# Substitutions in a minibinder for a Brevundimonas monooxygenase

Target, an antibiotic biosynthesis monooxygenase from Brevundimonas sp.: MYGLITRLTANPGQREALTELLVGGLAYRPGCLSYIVALDPQTHDGLWVTEVWMDEAAHKASLAMPETKSFTTRGWPMIATMHDTVVTQPVGGLGLD

Starting binder, 82 residues: GLSLKEATRRLRKLLKELGMDADEFIAALKKVVEEGKAPGESAKTAIAEIQFDNYQKSQKPVNKKQKDEWTYLSTEVIKALQ

Co-folded model of the target and the binder:
């Protein structure tokens, strides 16, 4: 499995809309095993995205999918800052059979 | 506005700082112009698509100042190519 953990900061007033686009637009791509969007309770505009993919190839293929391209028209402009992304090697967990 | 040479020079410098392939990104901007997309909202939509694609490949941080500059310079390159 191939894991990604990313912290984002939304533009002021846009965190809720961005969260809806992430969950509705990007959470259901083929080869994605888990896609969790969580608000950062320590900031007004911060959020986290935790992804688990079958493998790195499935994640790389997702970059060209229509869902990913549809996100860019609405969602990318709502992001003020893309912070560090942590690459992980998930070994399992509840919901990841 | 900026000349094509100056906008391109500044954009290449920024893309190097972001860990991105400047030649690939600029080629994508030229393709936007070849497809006849006008400046304004159409150009911003096309730029956002190319930006997100390049961010996902690099996975390096992009702060607000860098993201705003990236958008500005991309817009200036498209304007200068038209």
């Amino acid at each position: 499995m191939y894991g990604l953990i990313t912290r984002l900061t939304a533009n002021p007033g846009q965190r809720e809309a961005l969260t809806e686009l992430l969950v509705g637009g990007l959470a259901y791509r083929p080869g994605c095993l888990s896609y969790i969007v969580a608000l950062d309770p320590q900031t007004h505009d911060g959020l986290w995205v935790t992804e688990v993919w079958m493998d790195e190839a499935a994640h790389k293929a997702s970059l060209a999918m229509p869902e990913t391209k549809s996100f860019t028209t609405r969602g990318w402009p709502m992001i003020a800052t893309m912070h560090d992304t942590v690459v992980t090697q998930p070994v399992g967990g509840l919901g990841l059979d | 506005g900026l000349s094509l040479k100056e906008a391109t020079r500044r954009l290449r410098k920024l893309l190097k700082e972001l860990g991105m392939d400047a030649d690939e990104f600029i080629a994508a901007l030229k393709k936007v112009v070849e497809e006849g997309k006008a400046p304004g909202e159409s150009a911003k939509t096309a730029i956002a698509e190319i930006q997100f694609d390049n961010y996902q490949k690099s996975q390096k941080p992009v702060n607000k100042k860098q993201k705003d500059e990236w958008t500005y310079l991309s817009t200036e390159v498209i304007k200068a190519l038209q």

The site spans a helical stretch of the target, including Leu63, Thr72 and Trp76, and a strand running through Met82 and Thr85. The binder faces it with helix 3, helix 4 and the loop between them. All structures and binding effects here are computed, and none has been tested experimentally.

Each variant is compared with the baseline, the best design so far. Substituted residues belong to the binder, and the residues they touch belong to the target.

## Glu49Gly and Lys67Glu

Q: Glu49, in helix 3, rests on Thr72. Lys67, in helix 4, lies against Trp76 and Ile79 and hydrogen-bonds to their backbone. What do glycine and glutamate do here?

A: The pair is predicted to be strongly deleterious, with no reliable bound structure. Glutamate cannot donate lysine's hydrogen bonds and glycine may loosen the helix, so either could be responsible.

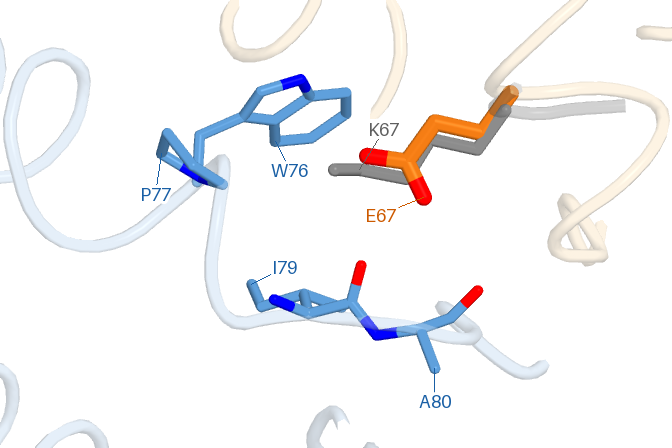
Lys67Glu near Trp76 and Ile79, with the old side chain gray, the new one orange and target residues blue. In every panel, a dashed line is a polar contact in that particular model; the text counts only contacts that most of the models share.

## Glu49Gln and Val62Ile

Q: Glu49 touches Thr72, and the loop residue Val62 forms a backbone hydrogen bond with Met82. How do glutamine and isoleucine compare?

A: They are superior by the score and enter the baseline. Both interactions persist, and Ile62 also packs against Met82. Its extra carbon may help, though removing the charge at 49 could contribute too.

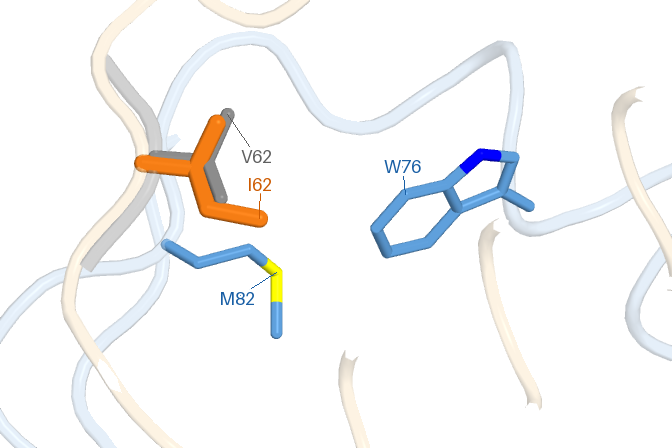
Val62Ile beside Trp76 and Met82.

## Phe52Glu and Gln56Asp

Q: In helix 3, Phe52 contacts Thr68, Phe71, Thr72 and Trp76, while Gln56 meets Leu63. What happens when both become acidic?

A: The result is computed to be highly unfavorable, and the binder finds no convincing placement. Burying carboxylates against this largely nonpolar surface is probably costly.

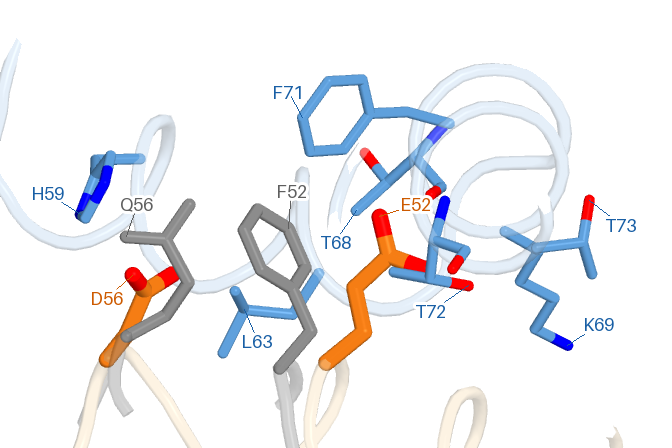
Phe52Glu and Gln56Asp laid onto the earlier design's pose, near Leu63, Phe71 and Thr72.

## Gln49Glu and Tyr55Met

Q: Gln49 touches Thr72. Tyr55, in helix 3, packs against Trp76 and Met82 and hydrogen-bonds to Thr85. How do glutamate and methionine fare?

A: This variant is inferior by the score. Met55 keeps the packing but loses the hydrogen bond, Glu49 only grazes the target, and binder Lys67 stops packing on Ile79. The missing tyrosine hydroxyl is one plausible cause.

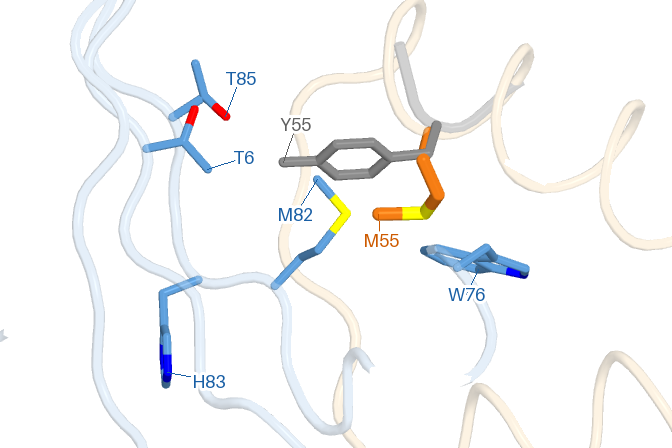
Tyr55Met among Trp76, Met82 and Thr85.

## Ile62Ser and Trp70Phe

Q: Ile62 packs against Met82 and bonds to its backbone, while Trp70, in helix 4, brushes Trp76. What follows from serine and phenylalanine?

A: A large deleterious effect is predicted, and no dependable complex emerges. Serine removes nonpolar bulk and may make the loop too flexible to pair with the target strand, although the change at 70 could also matter.

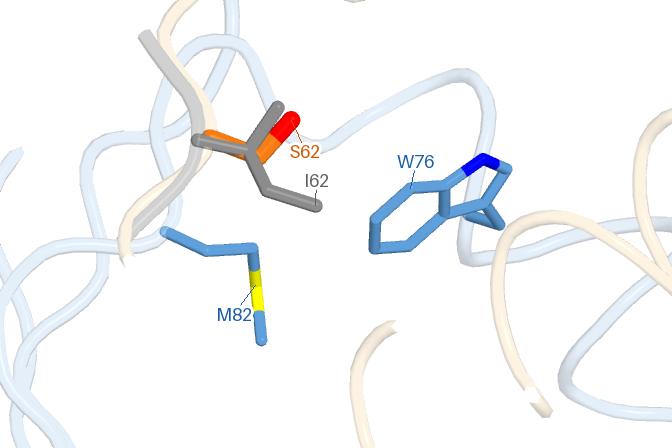
Ile62Ser near Trp76 and Met82.

## Gln51Met and Gln59Phe

Q: Gln51, in helix 3, packs on and hydrogen-bonds to Trp76. Gln59, in the loop, touches Thr85. What is the effect of making both nonpolar?

A: It is computed to be favorable, and both substitutions are carried forward. Met51 stays against Trp76 without the hydrogen bond, while Phe59 reaches Leu4 and Val87 as well as Thr85. Covering this hydrophobic strand surface likely contributes.

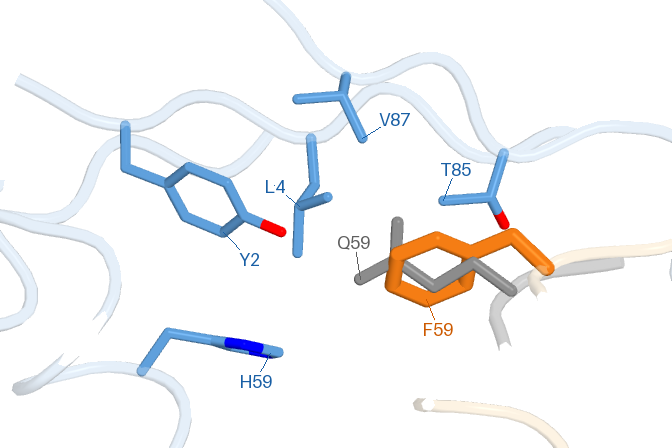
Gln59Phe facing Leu4, Thr85 and Val87.

## Phe59Ile and Pro61Phe

Q: Phe59 covers Leu4, Thr85 and Val87, and its loop neighbor Pro61 sits on His83. How does the loop respond to isoleucine and phenylalanine?

A: The variant is far inferior by the score, with no trustworthy docking. Isoleucine has less reach than the ring, and losing proline may relax the loop's shape.

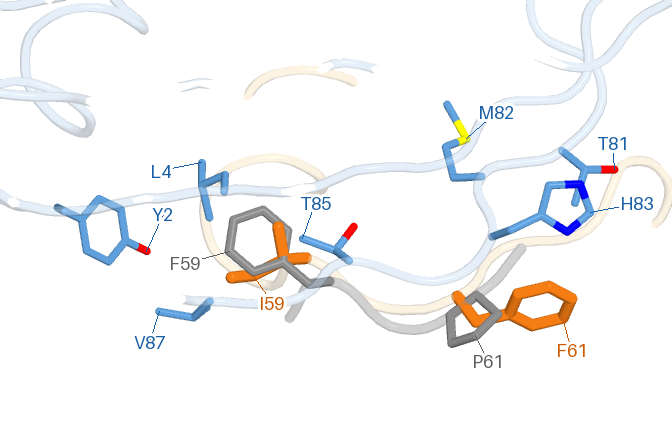
Phe59Ile and Pro61Phe near Leu4, His83, Thr85 and Val87.

## Met51Tyr and Lys67Leu

Q: Met51 leans on Trp76, and Lys67 packs on and bonds to Trp76 and Ile79. What do tyrosine and leucine bring?

A: Together they are predicted to be severely deleterious, leaving the binding mode unresolved. Leucine offers nonpolar carbons but no amine for the target backbone, and tyrosine may crowd Trp76.

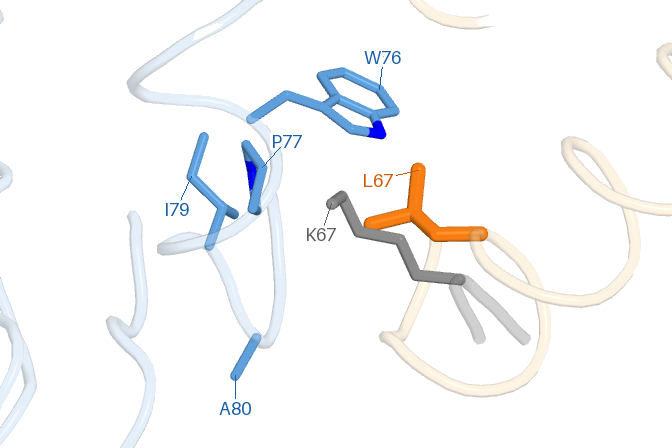
Lys67Leu beside Trp76 and Ile79.

## Ala48Val and Gln56Trp

Q: Ala48, in helix 3, skims Thr72 and Trp76, and Gln56 contacts Leu63. What happens when both grow larger?

A: The change is computed to be very unfavorable. Val48 packs on Thr72 and Trp76, and Trp56 reaches both Leu63 and Met82. However, binder Tyr55 loses its bond to Thr85, and binder Phe52 and Lys67 each lose some packing, suggesting that the bulk displaces established interactions.

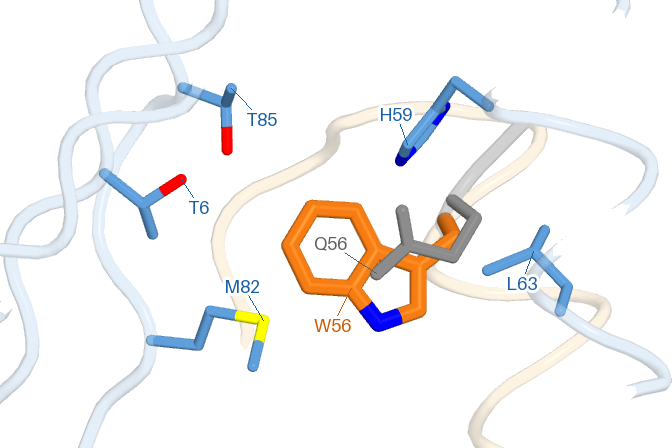
Gln56Trp near Leu63, Met82 and Thr85.

## Phe52Ile and Lys64Glu

Q: Phe52 spans Thr68, Phe71, Thr72 and Trp76. Lys64, in helix 4, touches Ala80 and bonds with it backbone to backbone. How do isoleucine and glutamate perform?

A: By the score, they are much inferior. Glu64 preserves the Ala80 interactions, but Ile52 reaches only Thr72 and Trp76, and binder Tyr55 slips off Trp76. Reduced packing or the charge reversal could be responsible.

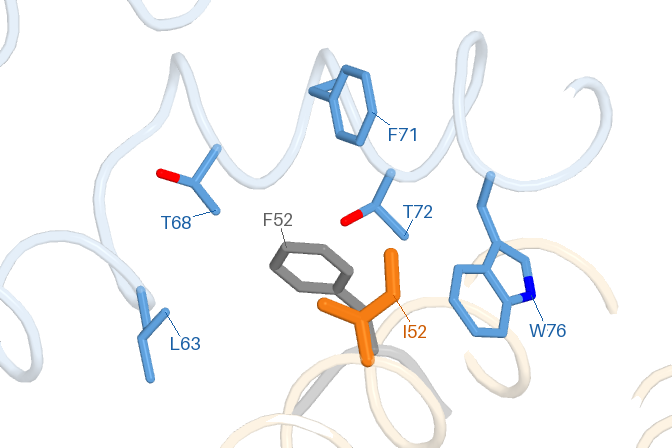
Phe52Ile near Thr68, Phe71, Thr72 and Trp76.

## Phe52Arg and Phe59Trp

Q: Phe52 lies against the target helix around Thr72, and Phe59 against Leu4, Thr85 and Val87. What comes of arginine and tryptophan?

A: The prediction is deleterious. Arg52 loses Thr68 but keeps its other contacts and hydrogen-bonds to Thr72. Trp59 trades Val87 for the target's His59. The new bond may not repay the cost of partly burying a charge, or the larger ring may fit less well.

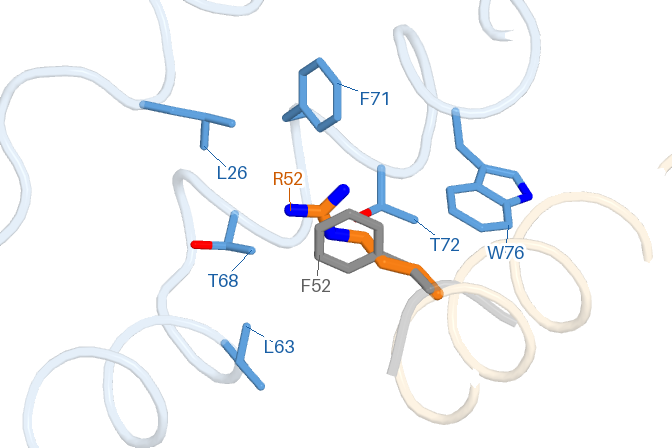
Phe52Arg near Phe71, Thr72 and Trp76.

## Pro61Lys and Lys67Asn

Q: Pro61 touches His83, and Lys67 bonds to the backbone of Trp76 and Ile79. What do lysine and asparagine do in their places?

A: They are computed to be strongly unfavorable, yielding no credible complex. Asparagine can donate hydrogen bonds but may be too short here, and the loop also loses proline's rigidity.

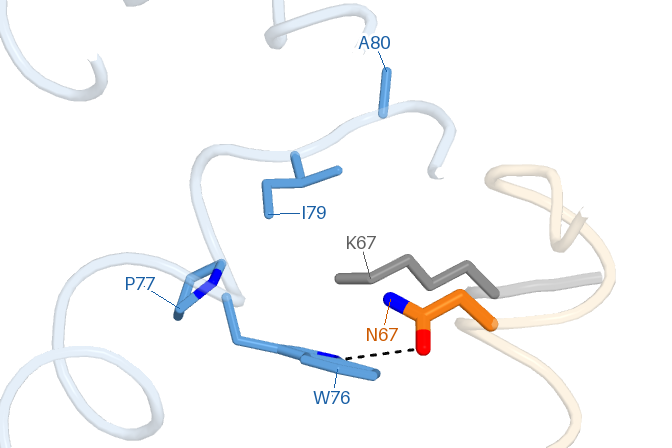
Lys67Asn near Trp76 and Ile79.

## Ala48Thr and Ile62Thr

Q: Ala48 lightly touches Thr72 and Trp76, while Ile62 pairs with the Met82 backbone. How does threonine at both positions fare?

A: The variant is greatly inferior by the score, and its placement is uncertain. Threonine is branched like isoleucine, but its hydroxyl may suit the surroundings of Met82 poorly. It may also crowd position 48.

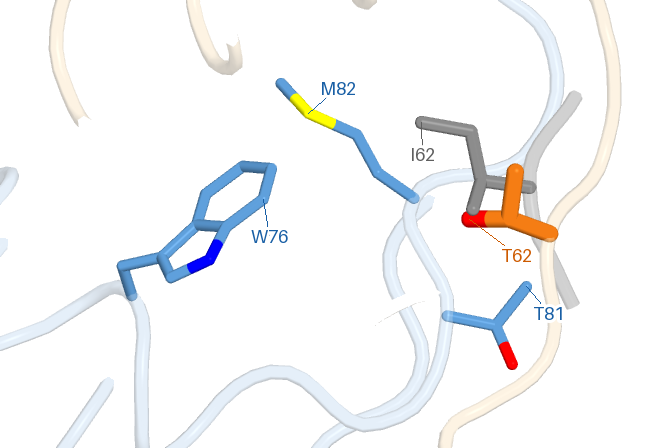
Ile62Thr beside Trp76 and Met82.

## Phe52Arg and Lys67Asp

Q: Phe52 and Lys67 both contact Trp76, with Lys67 also bonding to the backbone there and at Ile79. What results from arginine and aspartate?

A: The predicted effect is sharply deleterious, with no reliable pose. Arg52 still docks when paired with Trp59, so suspicion falls on Asp67, whose carboxylate would likely repel the backbone carbonyls.

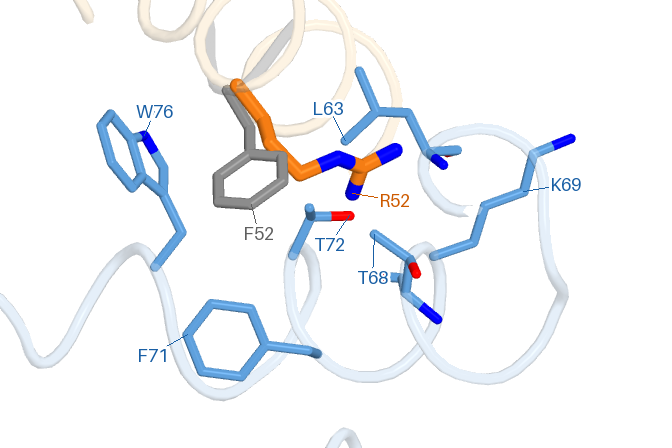
Phe52Arg laid onto the earlier design's pose, near Phe71, Thr72 and Trp76.

## Phe52Val and Trp70Val

Q: Phe52 packs from Thr68 to Trp76, and Trp70 just grazes Trp76. What happens when both rings give way to valine?

A: The pair is predicted to be neutral, and the baseline stays. Val52 retains only Thr72 and Trp76, and Val70 makes no lasting contact. Binder Asp53 gains a salt bridge to target Lys69, and binder Ile62 meets Trp76, which may compensate. The ring at 52 therefore seems dispensable in some settings.

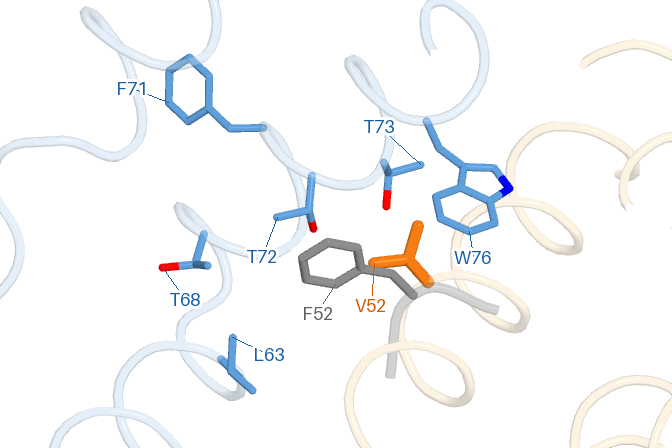
Phe52Val near Thr72 and Trp76.

## Phe59Gln and Pro61Ala

Q: Phe59 rests on Leu4, Thr85 and Val87, and Pro61 on His83. How do glutamine and alanine compare?

A: They are computed to be far less favorable. Gln59 hydrogen-bonds to Tyr2 and the Thr85 backbone, and Ala61 to Asp84. Yet the Leu4 and Val87 contacts vanish, as does binder Tyr55's bond to Thr85. The new polar interactions apparently cannot offset these losses.

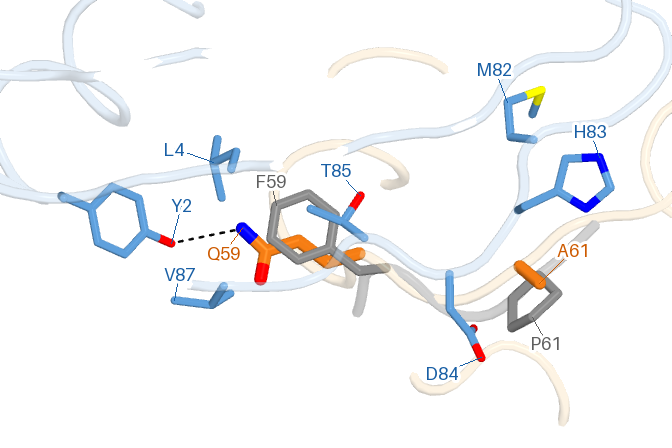
Phe59Gln and Pro61Ala near Tyr2, Leu4, Asp84 and Thr85.

## Lys31Gln and Gln56Met

Q: Lys31, in helix 2, has no persistent target contact, and Gln56 touches Leu63. What do glutamine and methionine change?

A: The variant is predicted to be beneficial and becomes the baseline. Gln31 stays off the interface, and Met56 still touches Leu63. A flexible, nonpolar side chain probably suits leucine better than an amide does, though an indirect effect from position 31 remains possible.

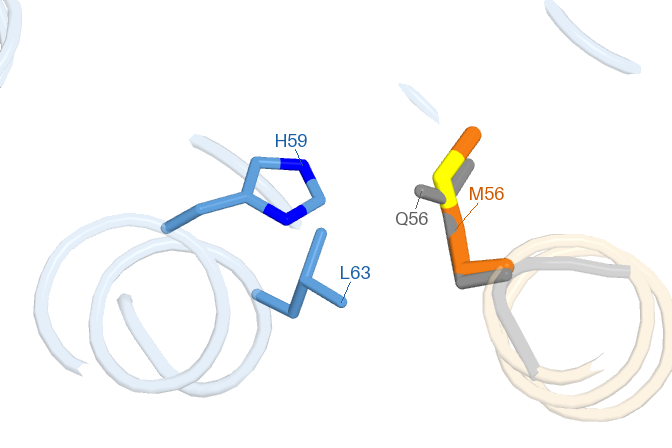
Gln56Met beside target His59 and Leu63.

## Gln49Asn and Phe52Glu

Q: In this baseline, Gln49 touches Lys69, and Phe52 contacts Leu63, Thr72 and Trp76. What follows from asparagine and glutamate?

A: The score marks them as far inferior. Asn49 hardly reaches the target, and Glu52 hydrogen-bonds to Thr72 but loses Leu63. Charge at 52 again appears poorly accommodated.

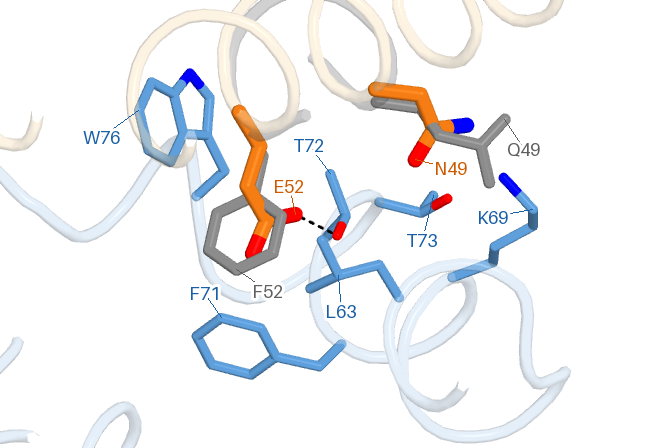
Phe52Glu and Gln49Asn near Leu63, Lys69, Thr72 and Trp76.

## Thr45Leu and Ala48Val

Q: In helix 3, Thr45 sits on Thr73, and Ala48 skims Thr73, Trp76 and Pro77. How do leucine and valine fare?

A: They are computed to be unfavorable. Leu45 keeps Thr73 and Val48 presses on all of alanine's neighbors, while binder Lys67 loses its packing on Ile79. Crowding is possible, but the contacts give no clear explanation.

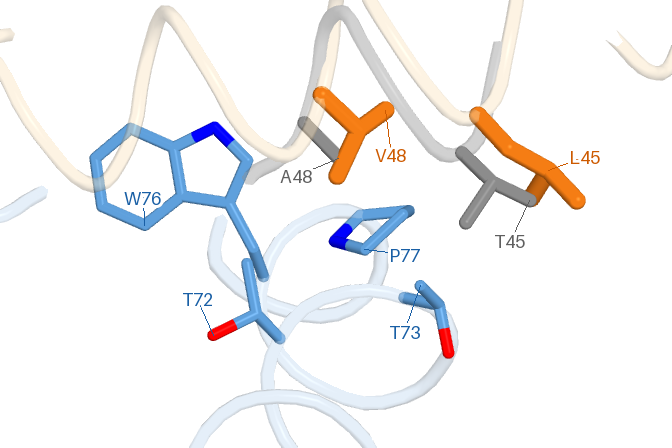
Ala48Val and Thr45Leu near Thr73, Trp76 and Pro77.

## The final design

The best design carries Lys31Gln, Glu49Gln, Gln51Met, Gln56Met, Gln59Phe and Val62Ile. It is far superior to the start by the score, and its interface is predicted with confidence.

Final sequence: GLSLKEATRRLRKLLKELGMDADEFIAALKQVVEEGKAPGESAKTAIAQIMFDNYMKSFKPINKKQKDEWTYLSTEVIKALQ

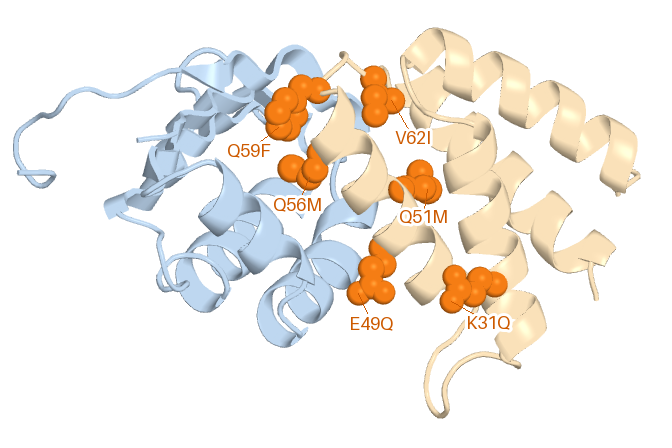
The final complex, with the target pale blue, the binder pale orange and side chains that differ from the start as orange spheres.

## What the target wants from a binder

The predictions favor nonpolar coverage of target Trp76, supplied by binder Met51, Phe52, Tyr55 and Ile62, with methionine at 56 against Leu63 and phenylalanine at 59 over Leu4 and Val87. Position 52 suits an uncharged, hydrophobic residue, though valine is tolerated alongside Val70.

The favored designs also keep specific hydrogen bonds: Tyr55 to target Thr85, the backbones of binder 62 and 64 to Met82 and Ala80, and the long, positive Lys67 to the backbone of Trp76 and Ile79. Every variant replacing Lys67 loses a dependable pose.

The predictions argue against charge at 52, small polar residues at 62, replacing Pro61, enlarging Ala48, and tryptophan at 56. Because substitutions come in pairs, these single-position preferences remain inferences.